Reading a two-helix binder against sporulation protein YtxC

The surface covered here is a largely greasy patch on sporulation protein YtxC from Clostridium perfringens, or perhaps on one domain of it. Phenylalanine, leucine and isoleucine side chains from several helices form most of it, with acidic residues, a lysine and a few polar groups among them. The binder is a 63-residue minibinder that lays two helices against this patch. Both the structures and the verdicts on binding below are computed from predicted models; nothing has been measured.

Target sequence: NEFIKLLKYFVDIQDCKLEEVNIIVRRNGSYEVKDSKGLDIFKDFINEITDIAEEGIINIEDIIISGLITNAPKKIKIYNEEYCINKEFIQTIKSVFGERVETHSSYNNILKK

Starting binder sequence: SEEIKRLMERVMRLMEELMELMEEKEESEEGDEDLEKKIYNKRFQIVLEIAKIMRLEREERAQ

This is the structural model for those sequences.
């Protein structure tokens, strides 16, 4: 909780770099990360932290959380959270970003592409 | 743990430095590239330290 307060503080002092981030949990517990247009931005999150993560990495949840706090999105949509194996990951996002987080049961753009 | 406490204190100090840089930016005229670079670097230094804390918390849970 002290660490959560630290993360909230960091996010609060930053300018928003992305308006919306969509986190889609697949049935096997893996994740997709997309912007409001449905474009995959997970590689962008990796690139943002790669120069500084050489000291030790890193599971995928840490990469996603790092990308979220770096970009300070105004809205985070989490889809199919019931498939998530790491429940602490979801709870951390909700705790840090508060009312910015929405939960949804399906992702509208999946079938269009 | 003691290492996590030290890292959190370091992050707090870095955030104070970041806020000072951001205040300096508000007082300066636009286009100060050196100041914007300092702000950019400080932000990523903070993210690095946060990533270290996340790794350590995960490692301590796995014990």
């Amino acid at each position: 909780n002290e660490f959560i307060k630290l993360l909230k503080y960091f996010v609060d002092i930053q300018d928003c770099k992305l308006e919306e981030v969509n986190i889609i949990v697949r049935r096997n517990g893996s994740y997709e990360v997309k912007d409001s247009k449905g474009l995959d931005i997970f590689k962008d999150f990796i690139n943002e932290i790669t120069d500084i993560a050489e000291e030790g990495i890193i599971n995928i949840e840490d990469i996603i959380i790092s990308g979220l706090i770096t970009n300070a999105p105004k809205k985070i949509k989490i889809y199919n959270e019931e498939y998530c194996i790491n429940k602490e990951f979801i709870q951390t996002i909700k705790s840090v970003f508060g009312e910015r987080v929405e939960t949804h049961s399906s992702y509208n753009n999946i079938l269009k592409k | 743990s003691e290492e996590i406490k030290r890292l959190m204190e370091r992050v707090m100090r870095l955030m104070e430095e970041l806020m000072e840089l951001m205040e300096e930016k508000e007082e300066s005229e636009e286009g100060d590239e050196d100041l914007e670079k300092k702000i950019y670097n400080k932000r990523f230094q903070i993210v690095l330290e946060i990533a270290k804390i996340m790794r350590l918390e995960r490692e301590e849970r796995a014990q």

In the starting model, binder helix 1 lines up Met8, Val11, Met12, Met15 and Met19 along target residues such as Phe3, Leu6, Phe10 and Ile13. Binder helix 2 sets Ile46, Val47, Ile50 and Ile53 against the same greasy strip, while Arg58 pairs with target Asp62 and Arg61 with target Glu88. Each variant below is compared with the parent, the best design so far.

What happens when the starting design takes R43S + A51L, both on helix 2? The variant is a better predicted binder and becomes the parent. Arg43 hydrogen-bonds to target Gln14 and the backbone of Thr70 but sits near Lys17, a like charge; Ser43 rests on Phe10 instead. Ala51 hardly reaches the target, whereas Leu51 covers Asp62 and Ile65. The added greasy surface at 51 may help, but the whole pose shifts and the two mutations are not separated.

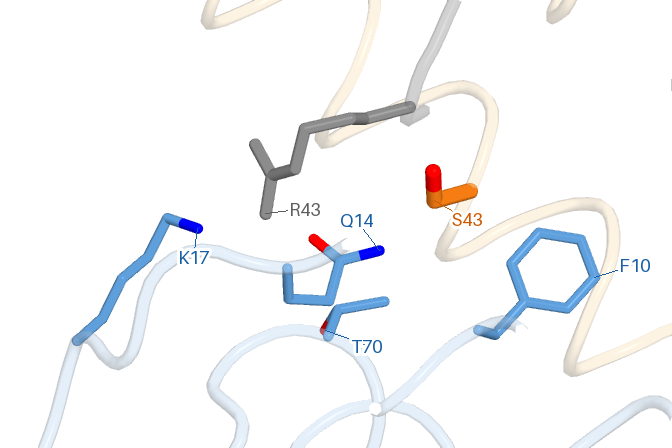
Close-up of R43S, with the old side chain in gray, the new one in orange and target residues Phe10, Gln14, Lys17 and Thr70 in blue. The close-ups each come from a single predicted structure, whose polar contacts are dashed; the text counts only contacts that most of the models share.

Does position 43 prefer something greasier, as in S43I? The variant scores level with the parent, which stays. Ile43 keeps Phe10 and adds Thr70 on the target, and binder Tyr40 gains a hydrogen bond to Thr70. Elsewhere, binder Met22 loses Ile13 and Met54 loses Leu7, so gains and losses may simply offset.

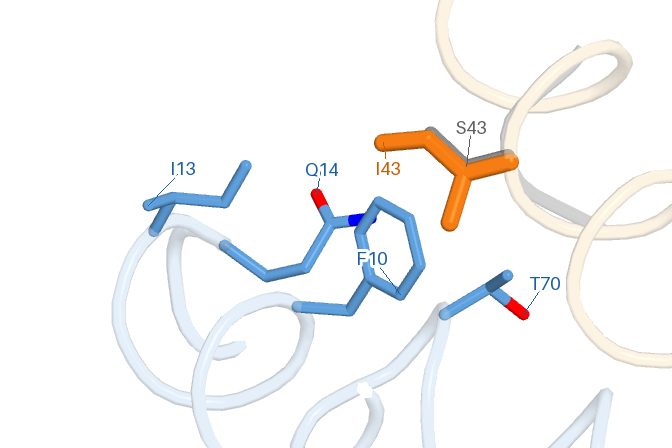
Close-up of S43I beside target residues Phe10, Ile13, Gln14 and Thr70.

How does helix 2 respond to Y40H + V47S + R58T? This variant scores below the parent, which is kept. Tyr40 touches target Lys17, Glu48, Thr70 and Asn71; His40 keeps only Glu48 and Thr70. Ser47 holds on to Ser66 but gives up Leu7, Phe10 and Ile69, and Thr58 has little hold on Glu88. Smaller or more polar side chains probably cover this surface less well, though the three effects can't be told apart.

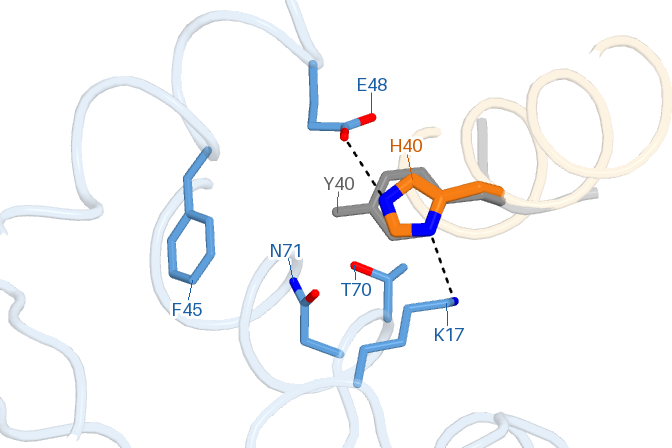
Close-up of Y40H with target residues Lys17, Phe45, Glu48, Thr70 and Asn71.

Can the greasy side chains be reshuffled with M15F on helix 1 and F44M + V47Y on helix 2? The combination is predicted to be strongly damaging, and the parent stands. Phe15 keeps Phe10 and adds Tyr9 on the target. Met44 loses Phe45, Ser66 and Gly67, which Phe44 had covered. Tyr47 loses Leu7 but gains Thr70, including a hydrogen bond. Losing the aromatic ring at 44 may matter, yet the contacts alone hardly explain so large a drop, and no single mutation can be blamed.

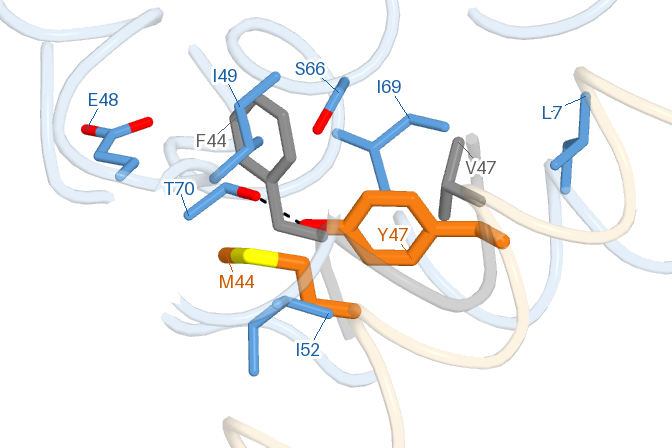
Close-up of F44M and V47Y with target residues Leu7, Glu48, Ile49, Ile52, Ser66, Ile69 and Thr70.

What if two leucines on helix 2 become polar, L48Q + L51H? The variant is a poorer predicted binder and is not carried forward. Leu48 lies on target Asp62, Ile63 and Ser66; Gln48 meets only Ile52. His51 gains a hydrogen bond to Ser66 but leaves Ile65. Polar groups are likely a weaker match for the isoleucines here, although the pose also shifts and the pair was tried together.

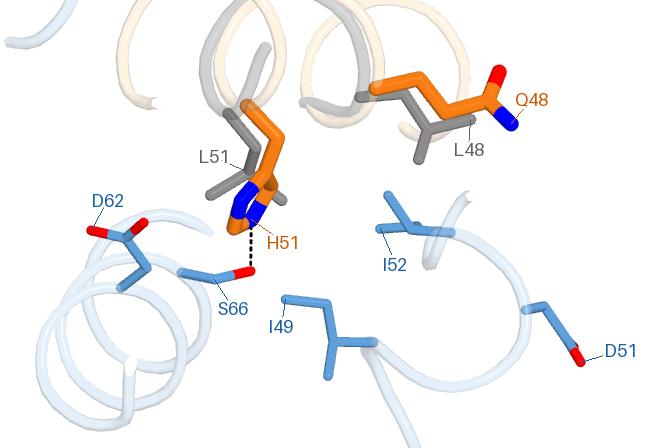
Close-up of L51H and L48Q, the old binder laid onto the new pose, with target residues Ile49, Asp51, Ile52, Asp62 and Ser66.

Is there room on helix 2 for larger rings, Q45H + M54W? The pair is predicted to be tolerated, with no real change, so the parent remains. His45 now meets target Ile52, and Trp54 adds Ile4 and Thr92 to the Phe3 and Leu7 that Met54 already touched. Against that, binder Met8 and Ile50 both lose Phe3, and Val47 loses Leu7. The extra reach seems to be paid for nearby.

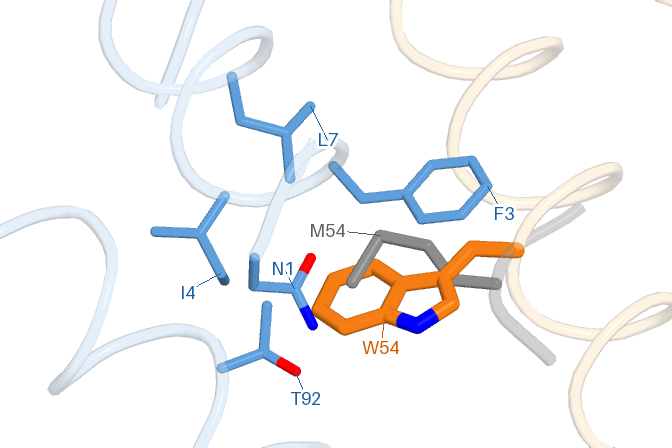
Close-up of M54W with target residues Asn1, Phe3, Ile4, Leu7 and Thr92.

Can helix 2 carry a charge in its middle, as in I50E + K52R? The variant scores below the parent, which is retained. Ile50 sits among target Phe3, Leu6, Leu7 and Phe10, and Glu50 loses the last two. Position 52 has only faint contact with the target before and after. A charged group is a poor partner for such greasy surroundings, which probably accounts for much of the loss, though I50E is not tested alone.

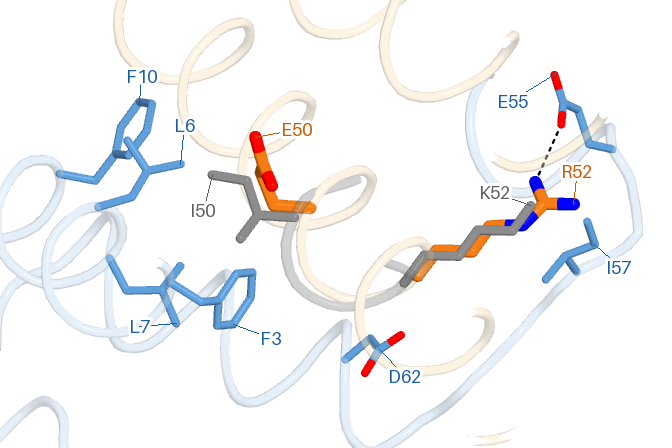
Close-up of I50E and K52R with target residues Phe3, Leu6, Leu7, Phe10, Glu55, Ile57 and Asp62.

Does a ring that can hydrogen-bond do better at that position, in I50H + E57Y? The pair is a poorer predicted binder, and the parent is unchanged. The side chain of His50 bonds to the backbone of target Phe3 and still touches Phe3, Leu6 and Leu7, but Phe10 is lost. Tyr57 touches Phe3, just as Glu57 did. The polarity of histidine may again be the mismatch, with the caveat that two mutations arrive together.

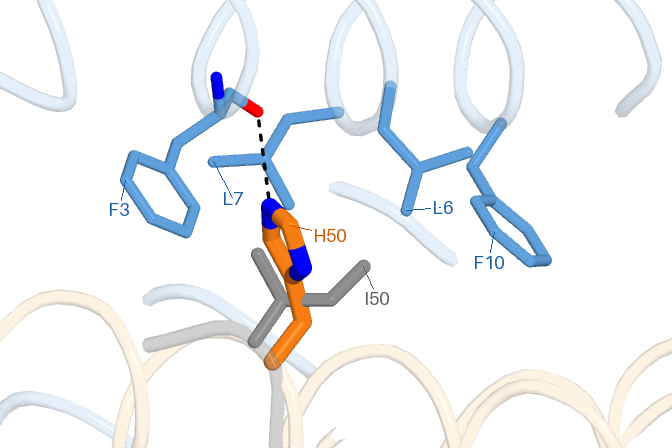
Close-up of I50H with target residues Phe3, Leu6, Leu7 and Phe10.

What does a single L48Y do on helix 2? It is predicted to be advantageous, and the variant becomes the parent. Tyr48 keeps target Asp62 and Ile63 and adds Ile49 and Ile52. Its side chain also hydrogen-bonds to the backbone of Asn59, while its own backbone bonds to Ser66, a bond that Phe44's backbone gives up. Tyrosine probably suits this mixed spot because it offers both a large ring and a polar group.

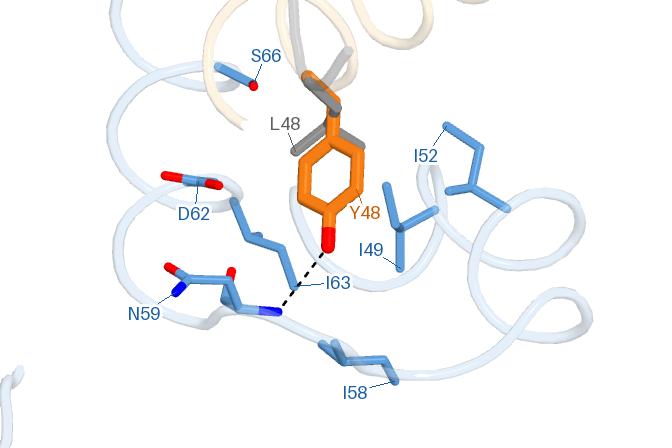
Close-up of L48Y with target residues Ile49, Ile52, Ile58, Asn59, Asp62, Ile63 and Ser66.

How much does helix 2 depend on the side chains trimmed by Y40A + E57D? The variant scores below the parent, so the parent holds. Tyr40 spans target Lys17, Glu48, Thr70 and Asn71, with a hydrogen bond to Asn71; Ala40 has only a trace of contact with Glu48. Asp57 no longer reaches Phe3. Shrinking the side chains likely costs contact, but the shares are unknown.

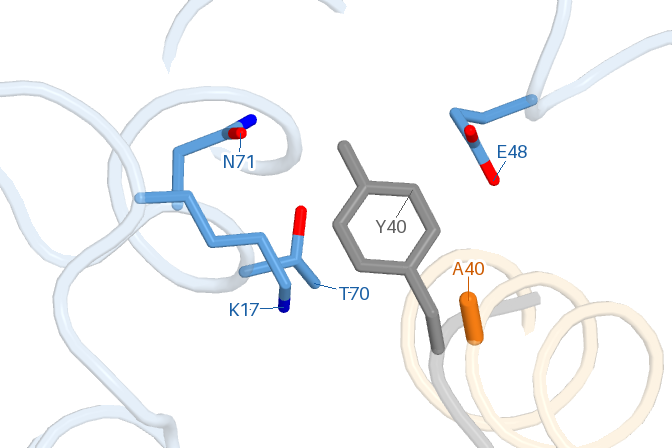
Close-up of Y40A with target residues Lys17, Glu48, Thr70 and Asn71.

Would an acid serve at position 48, in the single mutation Y48E? It is predicted to be severely damaging, and Tyr48 stays in the parent. Glu48 of the binder keeps Ser66, now with a hydrogen bond, but loses Ile49, Ile52, Ile63 and the backbone of Asn59. It also lies near target Asp62, and repulsion between the two negative charges is a likely part of the cost.

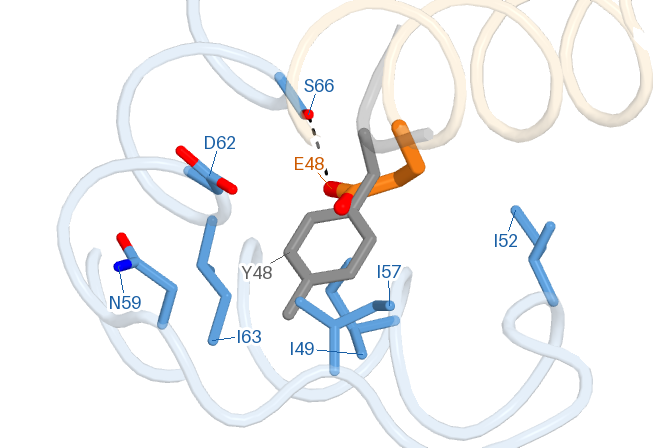
Close-up of Y48E with target residues Ile49, Ile52, Ile57, Asn59, Asp62, Ile63 and Ser66.

On helix 1, what does R10K change? Very little: the variant scores about the same, and the parent is kept. Arg10 forms a salt bridge with target Glu55, while Lys10 has no steady contact. That salt bridge therefore seems to add little to the predicted binding.

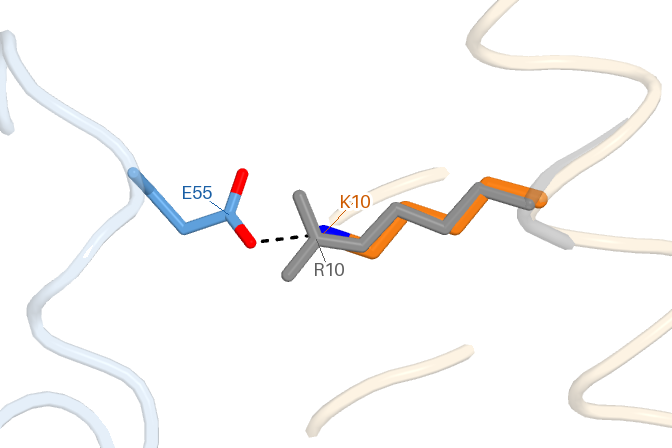
Close-up of R10K with target residue Glu55.

What follows from E9A on helix 1 joined to V47A + Y48L on helix 2? The variant is a poorer predicted binder and is set aside. Position 9 touches nothing on the target either way. Ala47 loses Phe10, and Leu48 loses Ile49, Ile52 and the bond to Asn59. Since L48Y alone raised the prediction, its reversal plausibly contributes here; the share due to V47A stays open.

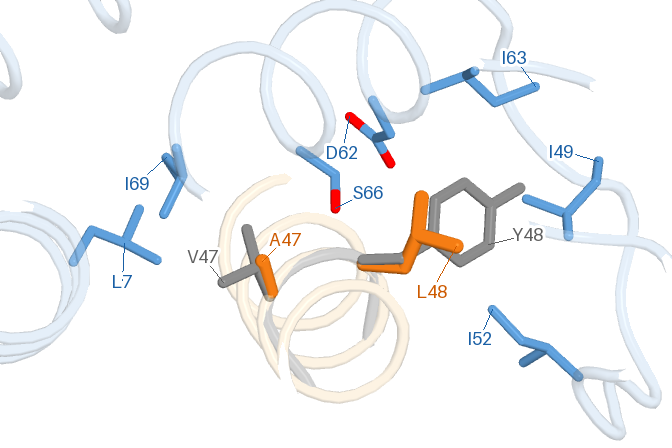
Close-up of Y48L and V47A with target residues Leu7, Ile49, Ile52, Asp62, Ile63, Ser66 and Ile69.

Do R10K + M22Y on helix 1 and S43I on helix 2 add up to anything? The trio scores level with the parent, which stays. Lys10 again lacks the bond to target Glu55, Tyr22 only grazes Ile13, and Ile43 adds Thr70 to Phe10. This fits the earlier results, where R10K and S43I each made little difference alone.

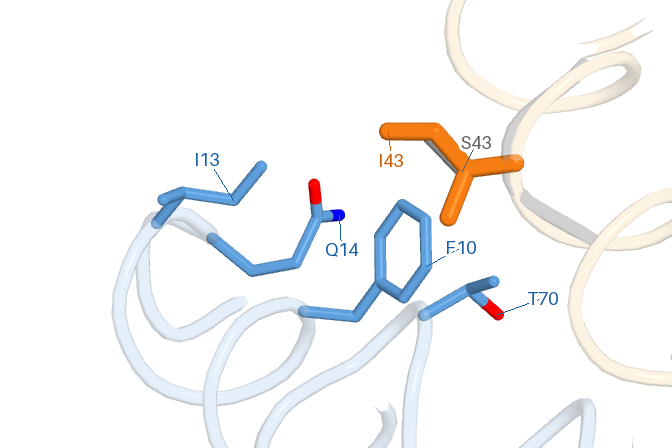
Close-up of S43I with target residues Phe10, Ile13, Gln14 and Thr70.

And if R10K + M22Y come instead with K37R, on helix 2? The variant scores above the parent and replaces it, so all three mutations carry forward. Lys10 and Tyr22 contribute little contact, as before. Lys37 has no steady contact, but Arg37 forms a salt bridge with target Glu48; Lys25 also pairs with Asp15, and Asn41 hydrogen-bonds to Glu48. Arginine's greater length may let it reach the acid, making K37R the likeliest source of the gain, though it is never tested alone.

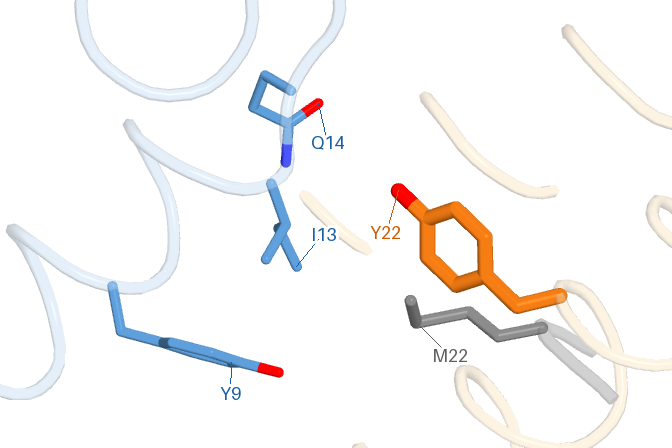
Close-up of M22Y with target residues Tyr9, Ile13 and Gln14.

How does the new parent take Y40D + Q45A + V47S, all on helix 2? The variant scores below it, and nothing is carried over. Asp40 gains a salt bridge with target Lys17 but loses Glu48 and Asn71. Ala45 still meets Ile52, and Ser47 loses Phe10. The greasy contact given up at 47 may add to the cost, but this trio can't show how much.

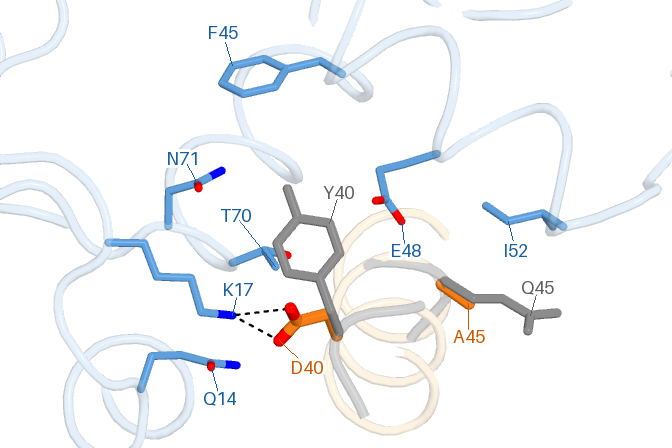
Close-up of Y40D and Q45A with target residues Gln14, Lys17, Phe45, Glu48, Ile52, Thr70 and Asn71.

What does Y40D do by itself? Alone, it is still predicted to be damaging, and Tyr40 remains. Asp40 has its salt bridge with target Lys17 but none of Tyr40's contacts with Glu48, Thr70 and Asn71. The salt bridges from binder Lys25 to Asp15 and from Arg37 to Glu48 vanish too. One new charge pair apparently doesn't repay the loss of a large aromatic side chain and its neighbors' bonds.

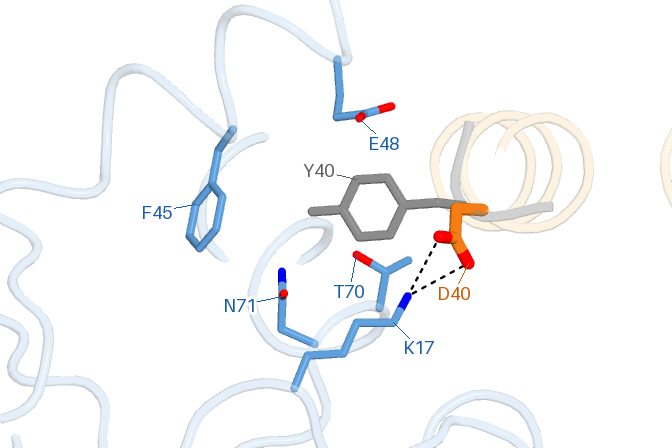
Close-up of Y40D with target residues Lys17, Phe45, Glu48, Thr70 and Asn71.

Could helix 2 do with bulkier greasy groups throughout, Q45M + Y48M + L51F? The variant scores far below the parent, which is unchanged. Met45 loses target Ile52. Met48 keeps Asp62, Ile63 and Ser66 but not Ile49 or the bond to Asn59. Phe51 even gains Leu7. Losing tyrosine's polar group at 48 may hurt, but the contacts don't account for the full size of the drop.

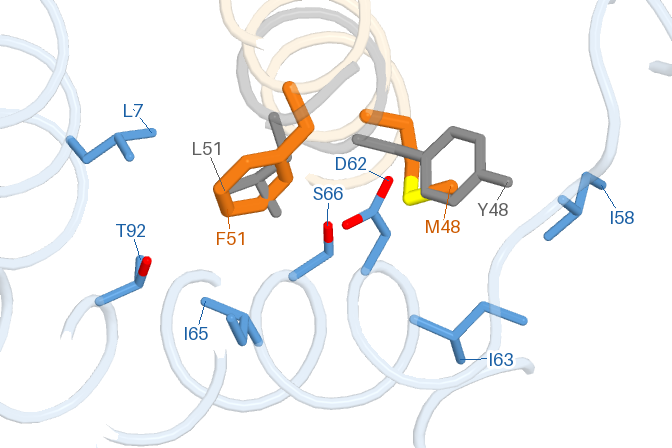
Close-up of Y48M and L51F with target residues Leu7, Ile58, Asp62, Ile63, Ile65, Ser66 and Thr92.

Does Y40D fare differently when joined only by Q45A? The pair is a poorer predicted binder, and the parent stays in place. Asp40 again swaps its wide contact for a salt bridge with target Lys17, and Ala45 still touches Ile52. Binder Arg37 and Asn41 both lose Glu48. The result matches Y40D alone, so Q45A offers no visible rescue.

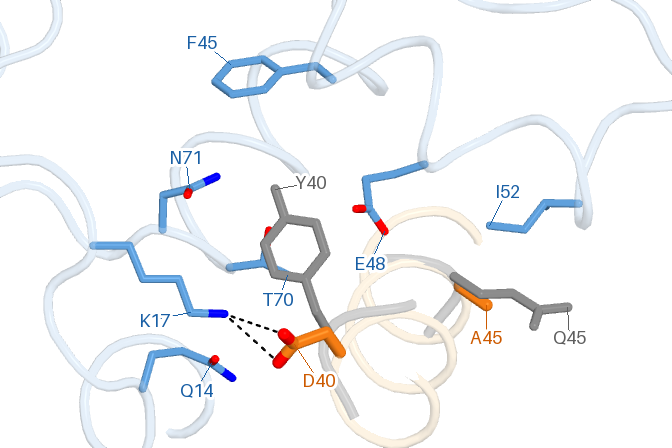
Close-up of Y40D and Q45A with target residues Gln14, Lys17, Phe45, Glu48, Ile52, Thr70 and Asn71.

The best design is therefore the parent that took in R10K + M22Y + K37R, on top of R43S + A51L and L48Y. It is predicted to bind far better than the starting design, and its modelled interface is confident.

Final binder sequence: SEEIKRLMEKVMRLMEELMELYEEKEESEEGDEDLERKIYNKSFQIVYEILKIMRLEREERAQ

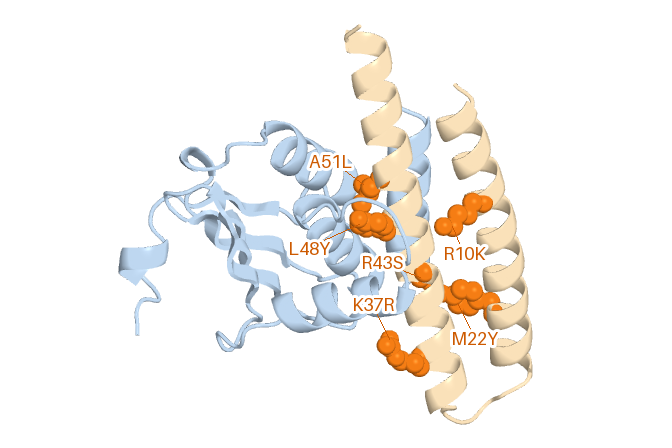
The whole final complex, with the target in pale blue, the binder in pale orange and the side chains that differ from the start as orange spheres.

What does this target want from a binder? The predictions favor a second helix that carries most of the interface. At 48 they favor tyrosine, large and aromatic with a polar group, beside target Ile49, Ile63 and the backbone of Asn59. Leucine scores lower there, and glutamate, near Asp62, much lower. At 40 they also favor tyrosine, spanning Lys17, Glu48, Thr70 and Asn71; aspartate is poorer even alone, and alanine and histidine appear only in poorer combinations.

At 50, facing Phe3, Leu6 and Leu7, a greasy isoleucine looks best, since glutamate and histidine both came with losses, each alongside a second mutation. Leucine at 51, valine at 47 and phenylalanine at 44 are also worth keeping, with more doubt, because their replacements were tested only in groups. An arginine at 37, able to pair with Glu48, is probably helpful but was not isolated.

Other places are forgiving: lysine serves as well as arginine at 10, and serine and isoleucine are about equal at 43. Above all, the predictions advise against placing an acid near Asp62, putting charge in the greasy strip, or trading a broad aromatic contact for a single salt bridge.